Q: The target is the POTRA domain of mouse sorting and assembly machinery component 50 homolog: VVVQHVHFDGLGRTKDDIIICEIGEVFKAKNLIEVMRRSHEAREKLLRLGIFRQVDVLIDTCHGEDALPNGLDVTFEVTEL

The starting minibinder is: SATEREARWLASKGLQMLSPKNMFPLATMLVEDMAGSAELRRYFIRFFKERARGNKHARRIANKIEKVVNRLLPEQAAAAN

The two are predicted to dock like this:
Amino acid sequence: VVVQHVHFDGLGRTKDDIIICEIGEVFKAKNLIEVMRRSHEAREKLLRLGIFRQVDVLIDTCHGEDALPNGLDVTFEVTEL
Amino acid sequence: SATEREARWLASKGLQMLSPKNMFPLATMLVEDMAGSAELRRYFIRFFKERARGNKHARRIANKIEKVVNRLLPEQAAAAN
Repeated sequence: VVVQHVHFDGLGRTKDDIIICEIGEVFKAKNLIEVMRRSHEAREKLLRLGIFRQVDVLIDTCHGEDALPNGLDVTFEVTEL
Repeated sequence: SATEREARWLASKGLQMLSPKNMFPLATMLVEDMAGSAELRRYFIRFFKERARGNKHARRIANKIEKVVNRLLPEQAAAAN
């Protein structure tokens, strides 16, 4: 299992650098349980920033040109305040 | 116990993060990640089934996943002998 992509949906572009550390930990996951744990922790950390009304996590299989059979895509769906 | 709490979290919060389109292969990956802990796997399946009791549609999905788990991890049952 490998996280191939992490997406942020609903984010203004000027805020990418404040979230990079939180989502970077998701890429370090070595199995699905770790992906779930790290993604949930990232969600909690993002909510603590106080700039999001809602943060939802969606984990899906990866598809596309370079998709691995065990590749995962993680999307953070956010609603800004 | 810590293992029981982890299994309950995975069967509830963890599964909520999985894409409904690919819930079956994703849940299969999750169970495969539990192959190193028979206790975690047993608790997870129990809690997954308990959660499905409250939803007839979810019960159908849970039964499919259990069948896949039993097919994919027969060594887990054999190793218990």

A: All structures and binding outcomes here are computed, not measured.

Q: Binder Asn70, in helix 4, makes no steady target contact. Does p.Asn70Gln compromise predicted binding?

A: No, it matches the start, which remains the parent sequence. Gln70 also stays off the target, though binder Lys21 gains a salt bridge with target Asp60.

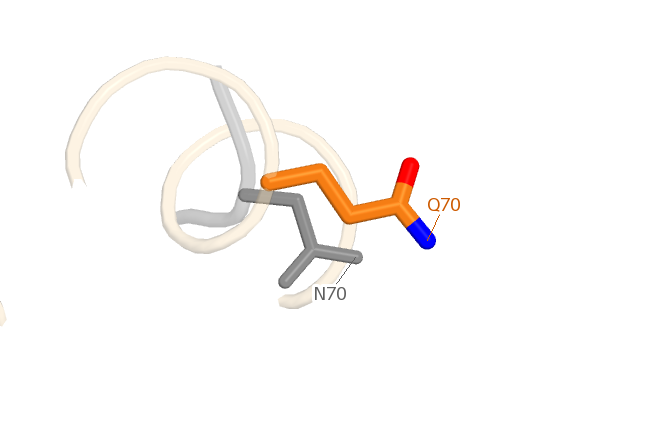
The p.Asn70Gln swap, old side chain gray and new orange; target residues, blue in other close-ups, are too distant to draw. Each close-up shows one of several predicted models, with close polar atoms joined by dashes; only those that persist from model to model count as bonds in the text.

Q: Binder Trp9 touches target Met36, Arg37 and His40, while binder Met17 and Leu18 both meet target Met36 and Ile59. With p.Trp9Phe, p.Met17Arg and p.Leu18Phe, is predicted binding tighter or looser?

A: Far looser, with no reliable bound arrangement. Putting a charge against hydrophobic residues may be costly, but no swap is isolated.

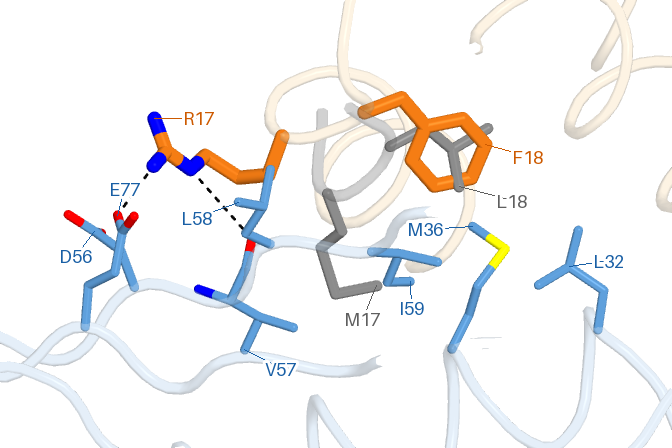
The p.Met17Arg and p.Leu18Phe swaps near target Met36, Val57 and Ile59.

Q: In binder helix 2, Met29 touches target Leu72, and Leu30 target Ile33 and Met36. True or false: p.Met29Val and p.Leu30Trp, with p.Leu18Met in the preceding loop, weaken predicted binding.

A: True, greatly, and the binder's placement becomes uncertain. Tryptophan may be too bulky here, though the swaps could act together.

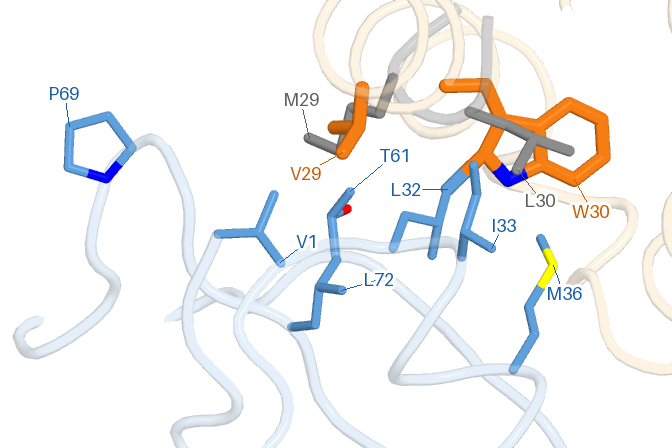
The p.Met29Val and p.Leu30Trp swaps near target Ile33, Met36 and Leu72.

Q: Binder Asp33 hydrogen-bonds to target Leu32's backbone, binder Met34 grazes target Ile33, and binder Pro20 lacks steady contact. Do p.Pro20Phe, p.Asp33Trp and p.Met34His compromise predicted binding?

A: Yes, severely, and no convincing complex emerges. A large ring at position 33 might crowd the start of the target helix.

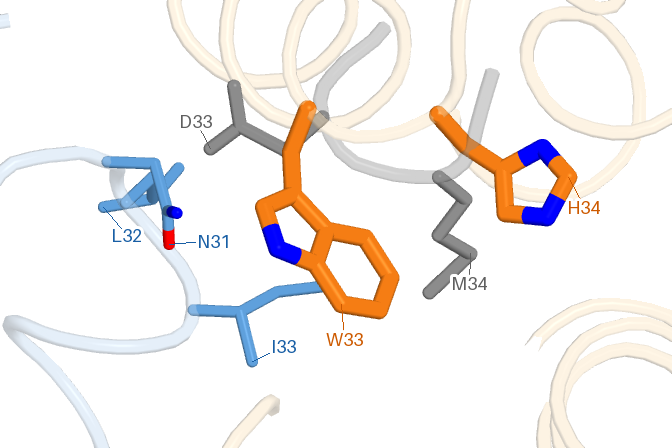
The p.Asp33Trp and p.Met34His swaps near target Asn31, Leu32 and Ile33.

Q: Back at binder Asn70, away from the interface, does p.Asn70Glu tighten or loosen predicted binding?

A: Neither; it is about the same. The new charge finds no steady target partner.

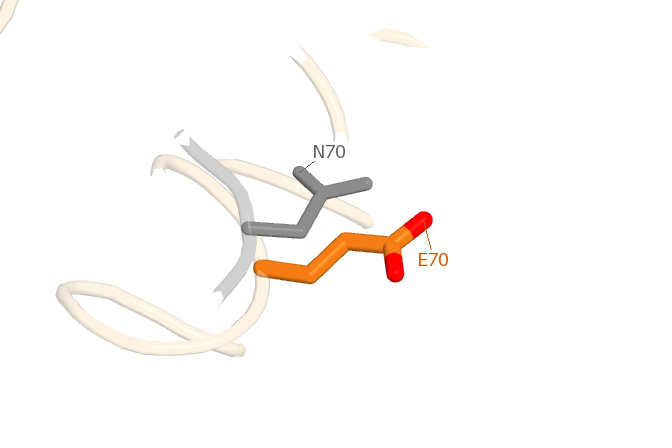
The p.Asn70Glu swap, with no target residue nearby.

Q: True or false: p.Met29Tyr, replacing the binder side chain against target Leu72, weakens predicted binding.

A: False; it holds about level. Tyr29 reaches target Val1, Leu32 and Leu72 and hydrogen-bonds to target Pro69's backbone, so extra contacts need not improve a design.

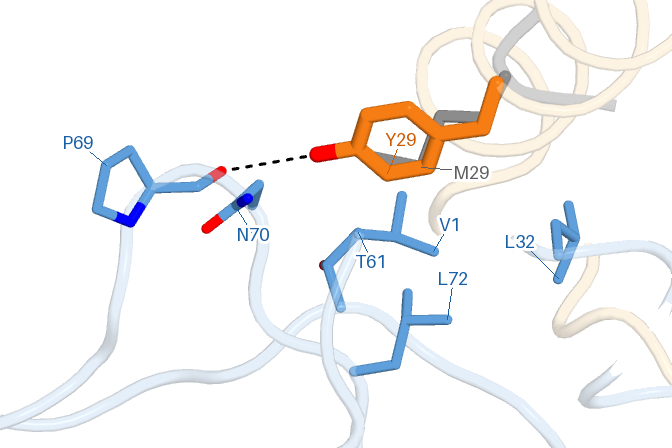
The p.Met29Tyr swap near target Val1, Leu32, Pro69 and Leu72.

Q: Binder Glu6 brushes target Ile33 and Arg37, binder Asn22 hydrogen-bonds to target Asp60 and Thr61, and binder Leu30 rests on the target helix. Do p.Glu6Asp, p.Asn22Leu and p.Leu30Tyr compromise predicted binding?

A: Yes, badly, leaving no trustworthy pose. Leucine's side chain cannot replace asparagine's hydrogen bonds, and tyrosine may fit poorly; either could contribute.

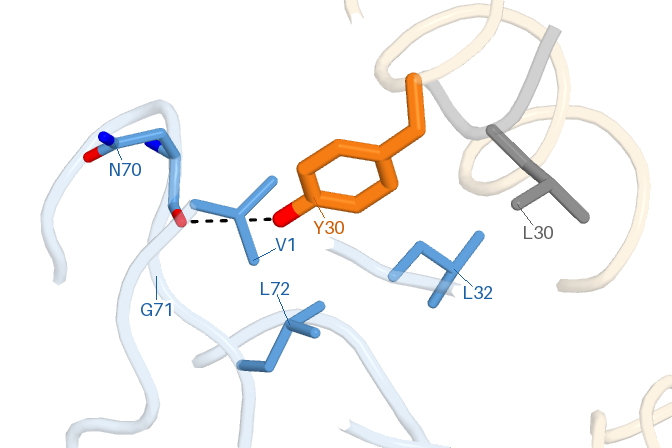
The p.Leu30Tyr swap, with the old binder overlaid on the new pose, near target Val1, Leu32 and Leu72.

Q: Binder Leu10 contacts target Ile33, which binder Leu40 only skims; binder Ser19 hydrogen-bonds to target Asp60 and Ile59's backbone. With p.Leu10Ile, p.Ser19Phe and p.Leu40Tyr, is predicted binding tighter or looser?

A: Much looser, and the contacts cannot be assigned confidently. Trading serine's small hydroxyl for a ring beside the target strand is one possible cause.

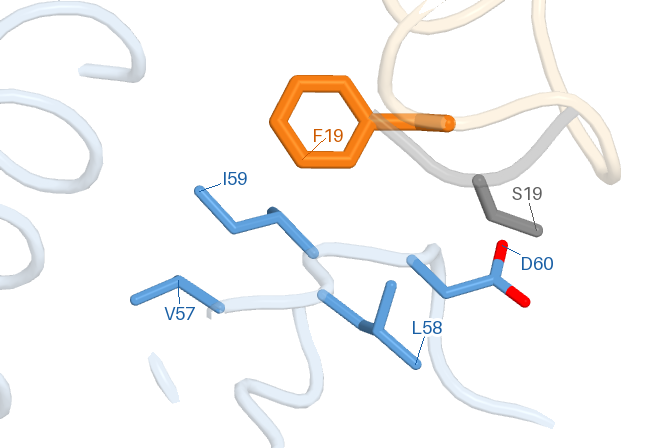
The p.Ser19Phe swap near target Leu58, Ile59 and Asp60.

Q: True or false: p.Met29Val alone, shortening the side chain that meets target Leu72, weakens predicted binding.

A: False; it is about as good. Val29 touches target Leu32 instead. The position seems tolerant, so this swap alone is unlikely to explain the earlier triple's loss.

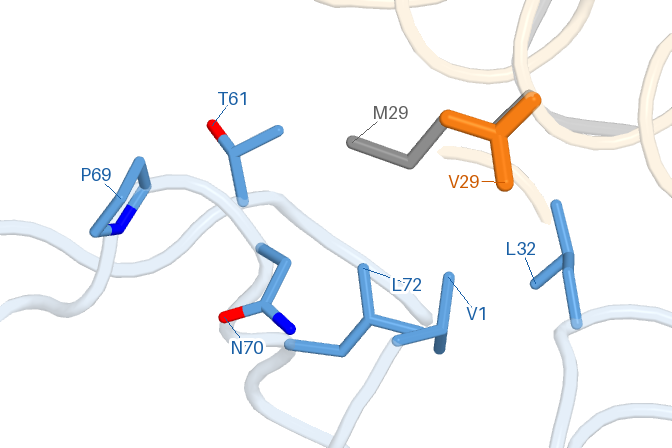
The p.Met29Val swap near target Leu32 and Leu72.

Q: Gly14, in binder helix 1, lightly touches target Met36. Does p.Gly14Ala compromise predicted binding?

A: No, it's an improvement, and this design becomes the parent sequence. Ala14 still only grazes target Met36, and binder Leu18 loses its contact there. Alanine may help by steadying the helix, which flexible glycine tends to destabilize.

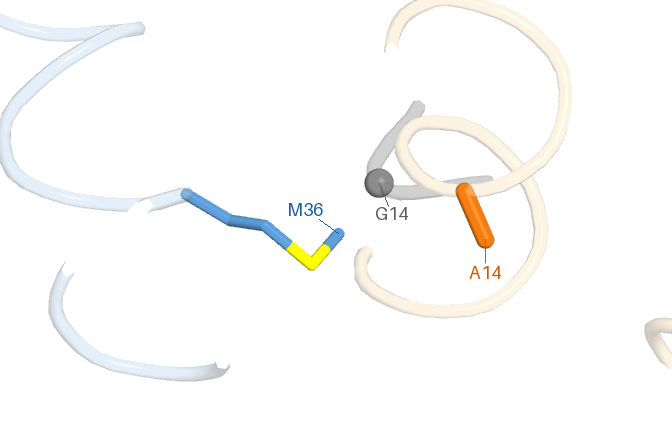
The p.Gly14Ala swap beside target Met36.

Q: Binder Met17 now contacts target Met36, His40, Val57 and Ile59, while binder Ala14 and Met29 make only glancing contacts. With p.Ala14Leu, p.Met17Ile and p.Met29Ile, is predicted binding tighter or looser?

A: Looser. Leu14 merely brushes target Met36, Ile29 meets target Leu32, and Ile17 keeps only target Ile59, backbone hydrogen bond included. Branched isoleucine may lack methionine's reach between the target's helix and strand, though its effect is not isolated.

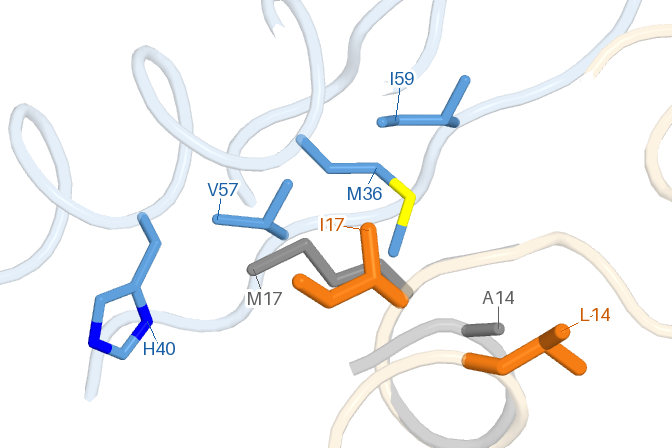
The p.Met17Ile and p.Ala14Leu swaps near target Met36, His40, Val57 and Ile59.

Q: Ala58, Pro74 and Ala77, in binder helix 4, have no lasting target contact. True or false: p.Ala58Tyr, p.Pro74Lys and p.Ala77Glu weaken predicted binding.

A: False; it improves, and all three enter the parent sequence. None engages the target, though binder Met29 settles against target Leu72. Replacing proline may stabilize the helix, but the credit belongs to the set.

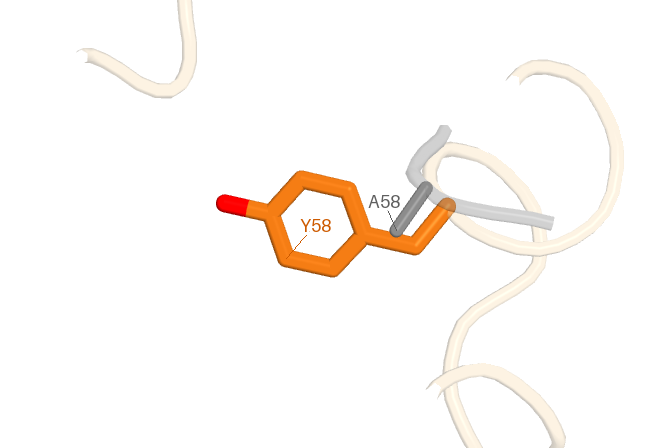
The p.Ala58Tyr swap, with no target residue in range.

Q: Binder Met17 spans the target's helix and strand. Does p.Met17Gln compromise predicted binding?

A: Yes, slightly. Gln17 keeps target Val57, Ile59 and the backbone hydrogen bond, but loses target Met36 and His40. Binder Glu6 also loses a salt bridge with target Arg37. A polar amide probably suits this largely hydrophobic patch less well.

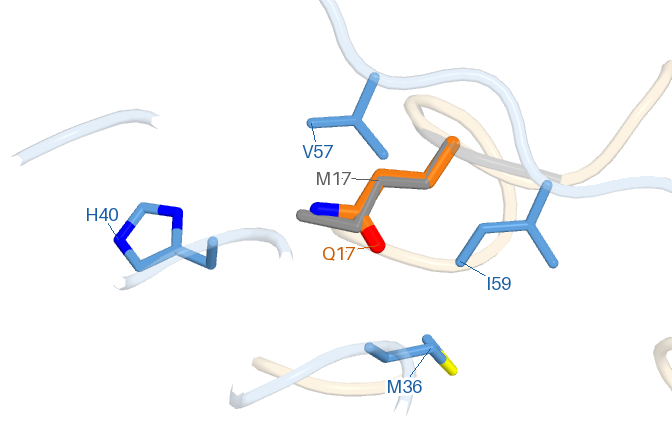
The p.Met17Gln swap near target Met36, His40, Val57 and Ile59.

Q: Binder Leu18 lies against target Ile59. Does p.Leu18Met tighten or loosen predicted binding?

A: Neither, so the parent sequence stays. Met18 touches target Leu32 instead, apparently trading one hydrophobic contact for another.

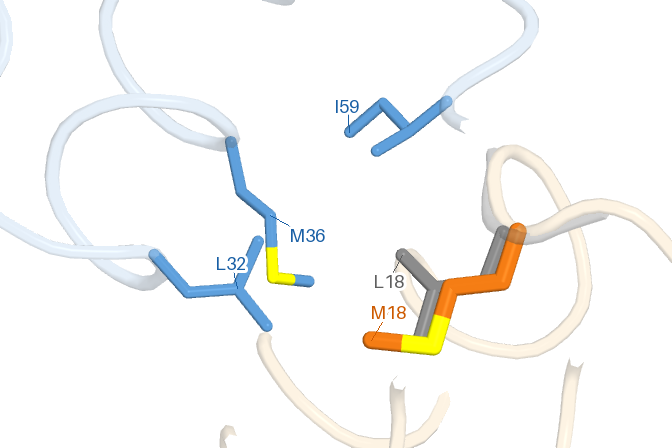
The p.Leu18Met swap near target Leu32, Met36 and Ile59.

Q: Binder Val31, in helix 2, and Asn70 and Gln76, in helix 4, lack steady target contacts. True or false: p.Val31Ala, p.Asn70Gln and p.Gln76Ile weaken predicted binding.

A: True, by a wide margin. The new residues also stay off the target, and the contacts do not explain the drop.

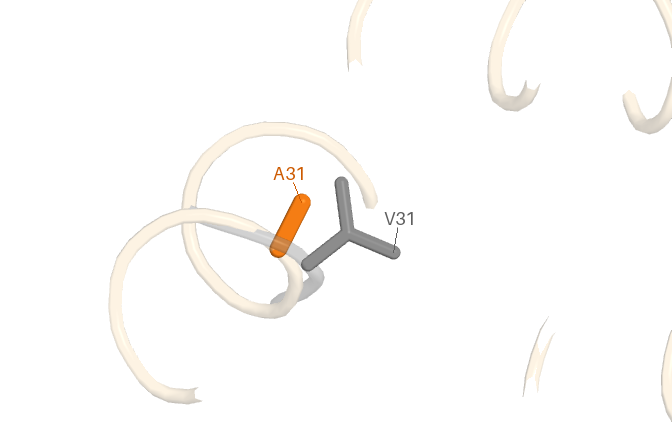
The p.Val31Ala swap, with no target residue close by.

Q: Binder Arg41, in helix 3, is also outside the interface. Does p.Arg41Leu, with p.Asn70Gln and p.Gln76Ile, compromise predicted binding?

A: No, it improves slightly, and all three join the parent sequence. None holds the target directly, but binder Leu18 adds contact with target Leu32, and binder Asp33 a hydrogen bond to target Ile33's backbone. The shared swaps cast suspicion on p.Val31Ala in the previous design, perhaps through poorer packing within the binder.

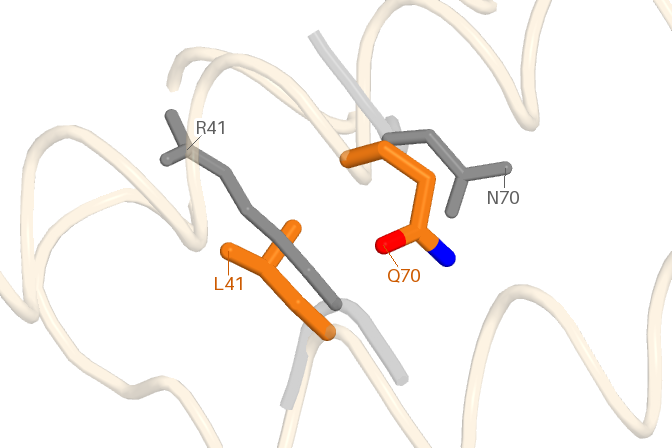
The p.Arg41Leu and p.Asn70Gln swaps, with no target residue nearby.

Q: Binder Glu32, Arg51 and Ala78, in helices 2, 3 and 4, have no steady target partners. With p.Glu32Lys, p.Arg51Glu and p.Ala78Lys, is predicted binding tighter or looser?

A: Neither, and they are not kept. The new charges probably matter little because they also lack target partners.

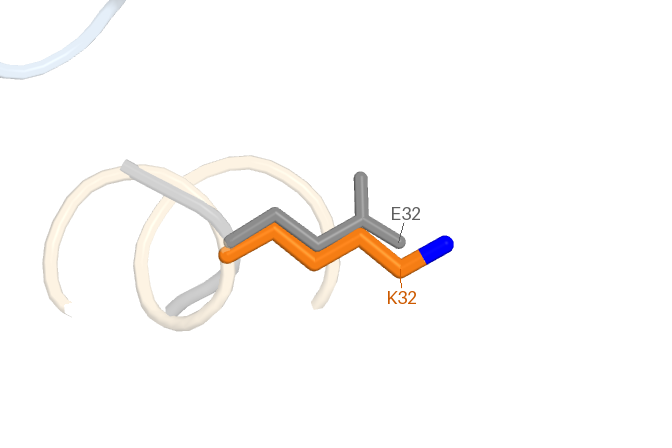
The p.Glu32Lys swap, with no target residue in range.

Q: Binder Pro20 skims target Leu58, binder Leu30 contacts target Leu32, Ile33 and Met36, and binder Asp33 hydrogen-bonds to that helix's backbone. True or false: p.Pro20Trp, p.Leu30Met and p.Asp33Val weaken predicted binding.

A: False; it is about equal, and the parent sequence stands. Trp20 makes no steady contact, Met30 keeps target Leu32 and Met36, and Val33 touches target Asn31 and Ile33 without the hydrogen bonds. New packing, including binder Met34 against target Ile33, may compensate.

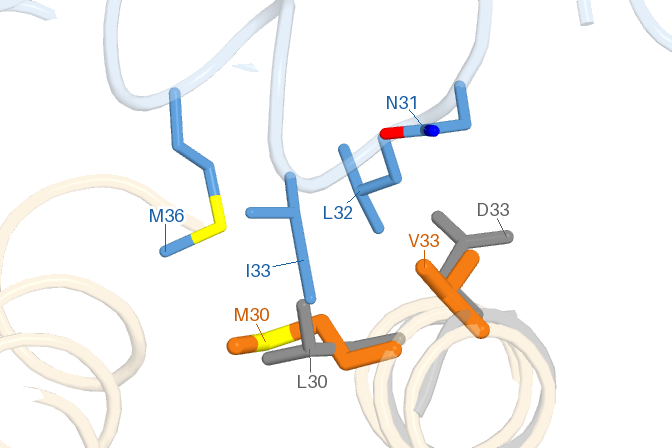
The p.Leu30Met and p.Asp33Val swaps near target Asn31, Leu32, Ile33 and Met36.

Q: Which design is best overall?

A: The one carrying p.Gly14Ala, p.Arg41Leu, p.Ala58Tyr, p.Asn70Gln, p.Pro74Lys, p.Gln76Ile and p.Ala77Glu, predicted to bind far better than the start: SATEREARWLASKALQMLSPKNMFPLATMLVEDMAGSAELLRYFIRFFKERARGNKHYRRIANKIEKVVQRLLKEIEAAAN

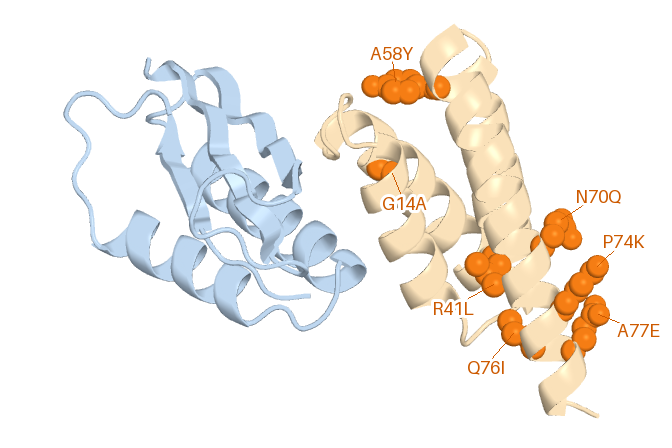
The final complex, target pale blue and binder pale orange, with side chains changed from the start as orange spheres.

Q: What does this target want from a binder?

A: The predictions favor hydrophobic cover for the target helix: binder Trp9 against target Met36, Arg37 and His40, with leucines at binder positions 10, 18 and 30. Long, flexible binder Met17 bridges to the target strand and pairs with its backbone at Ile59. Small, polar binder Ser19 and Asn22 supply hydrogen bonds along target Ile59 to Thr61. Binder Asp33 caps the target helix, although valine there and methionine at 30 are tolerated in combination. Binder position 29 is permissive, and 18 accepts methionine.

The predictions disfavor replacing binder Met17. Aromatic rings at binder positions 18, 19, 30 or 33 and alanine at 31 also warrant caution, though that evidence comes only from combined swaps. The favored designs keep the main contact residues and change the supporting helices, with alanine at 14 the clearest single gain.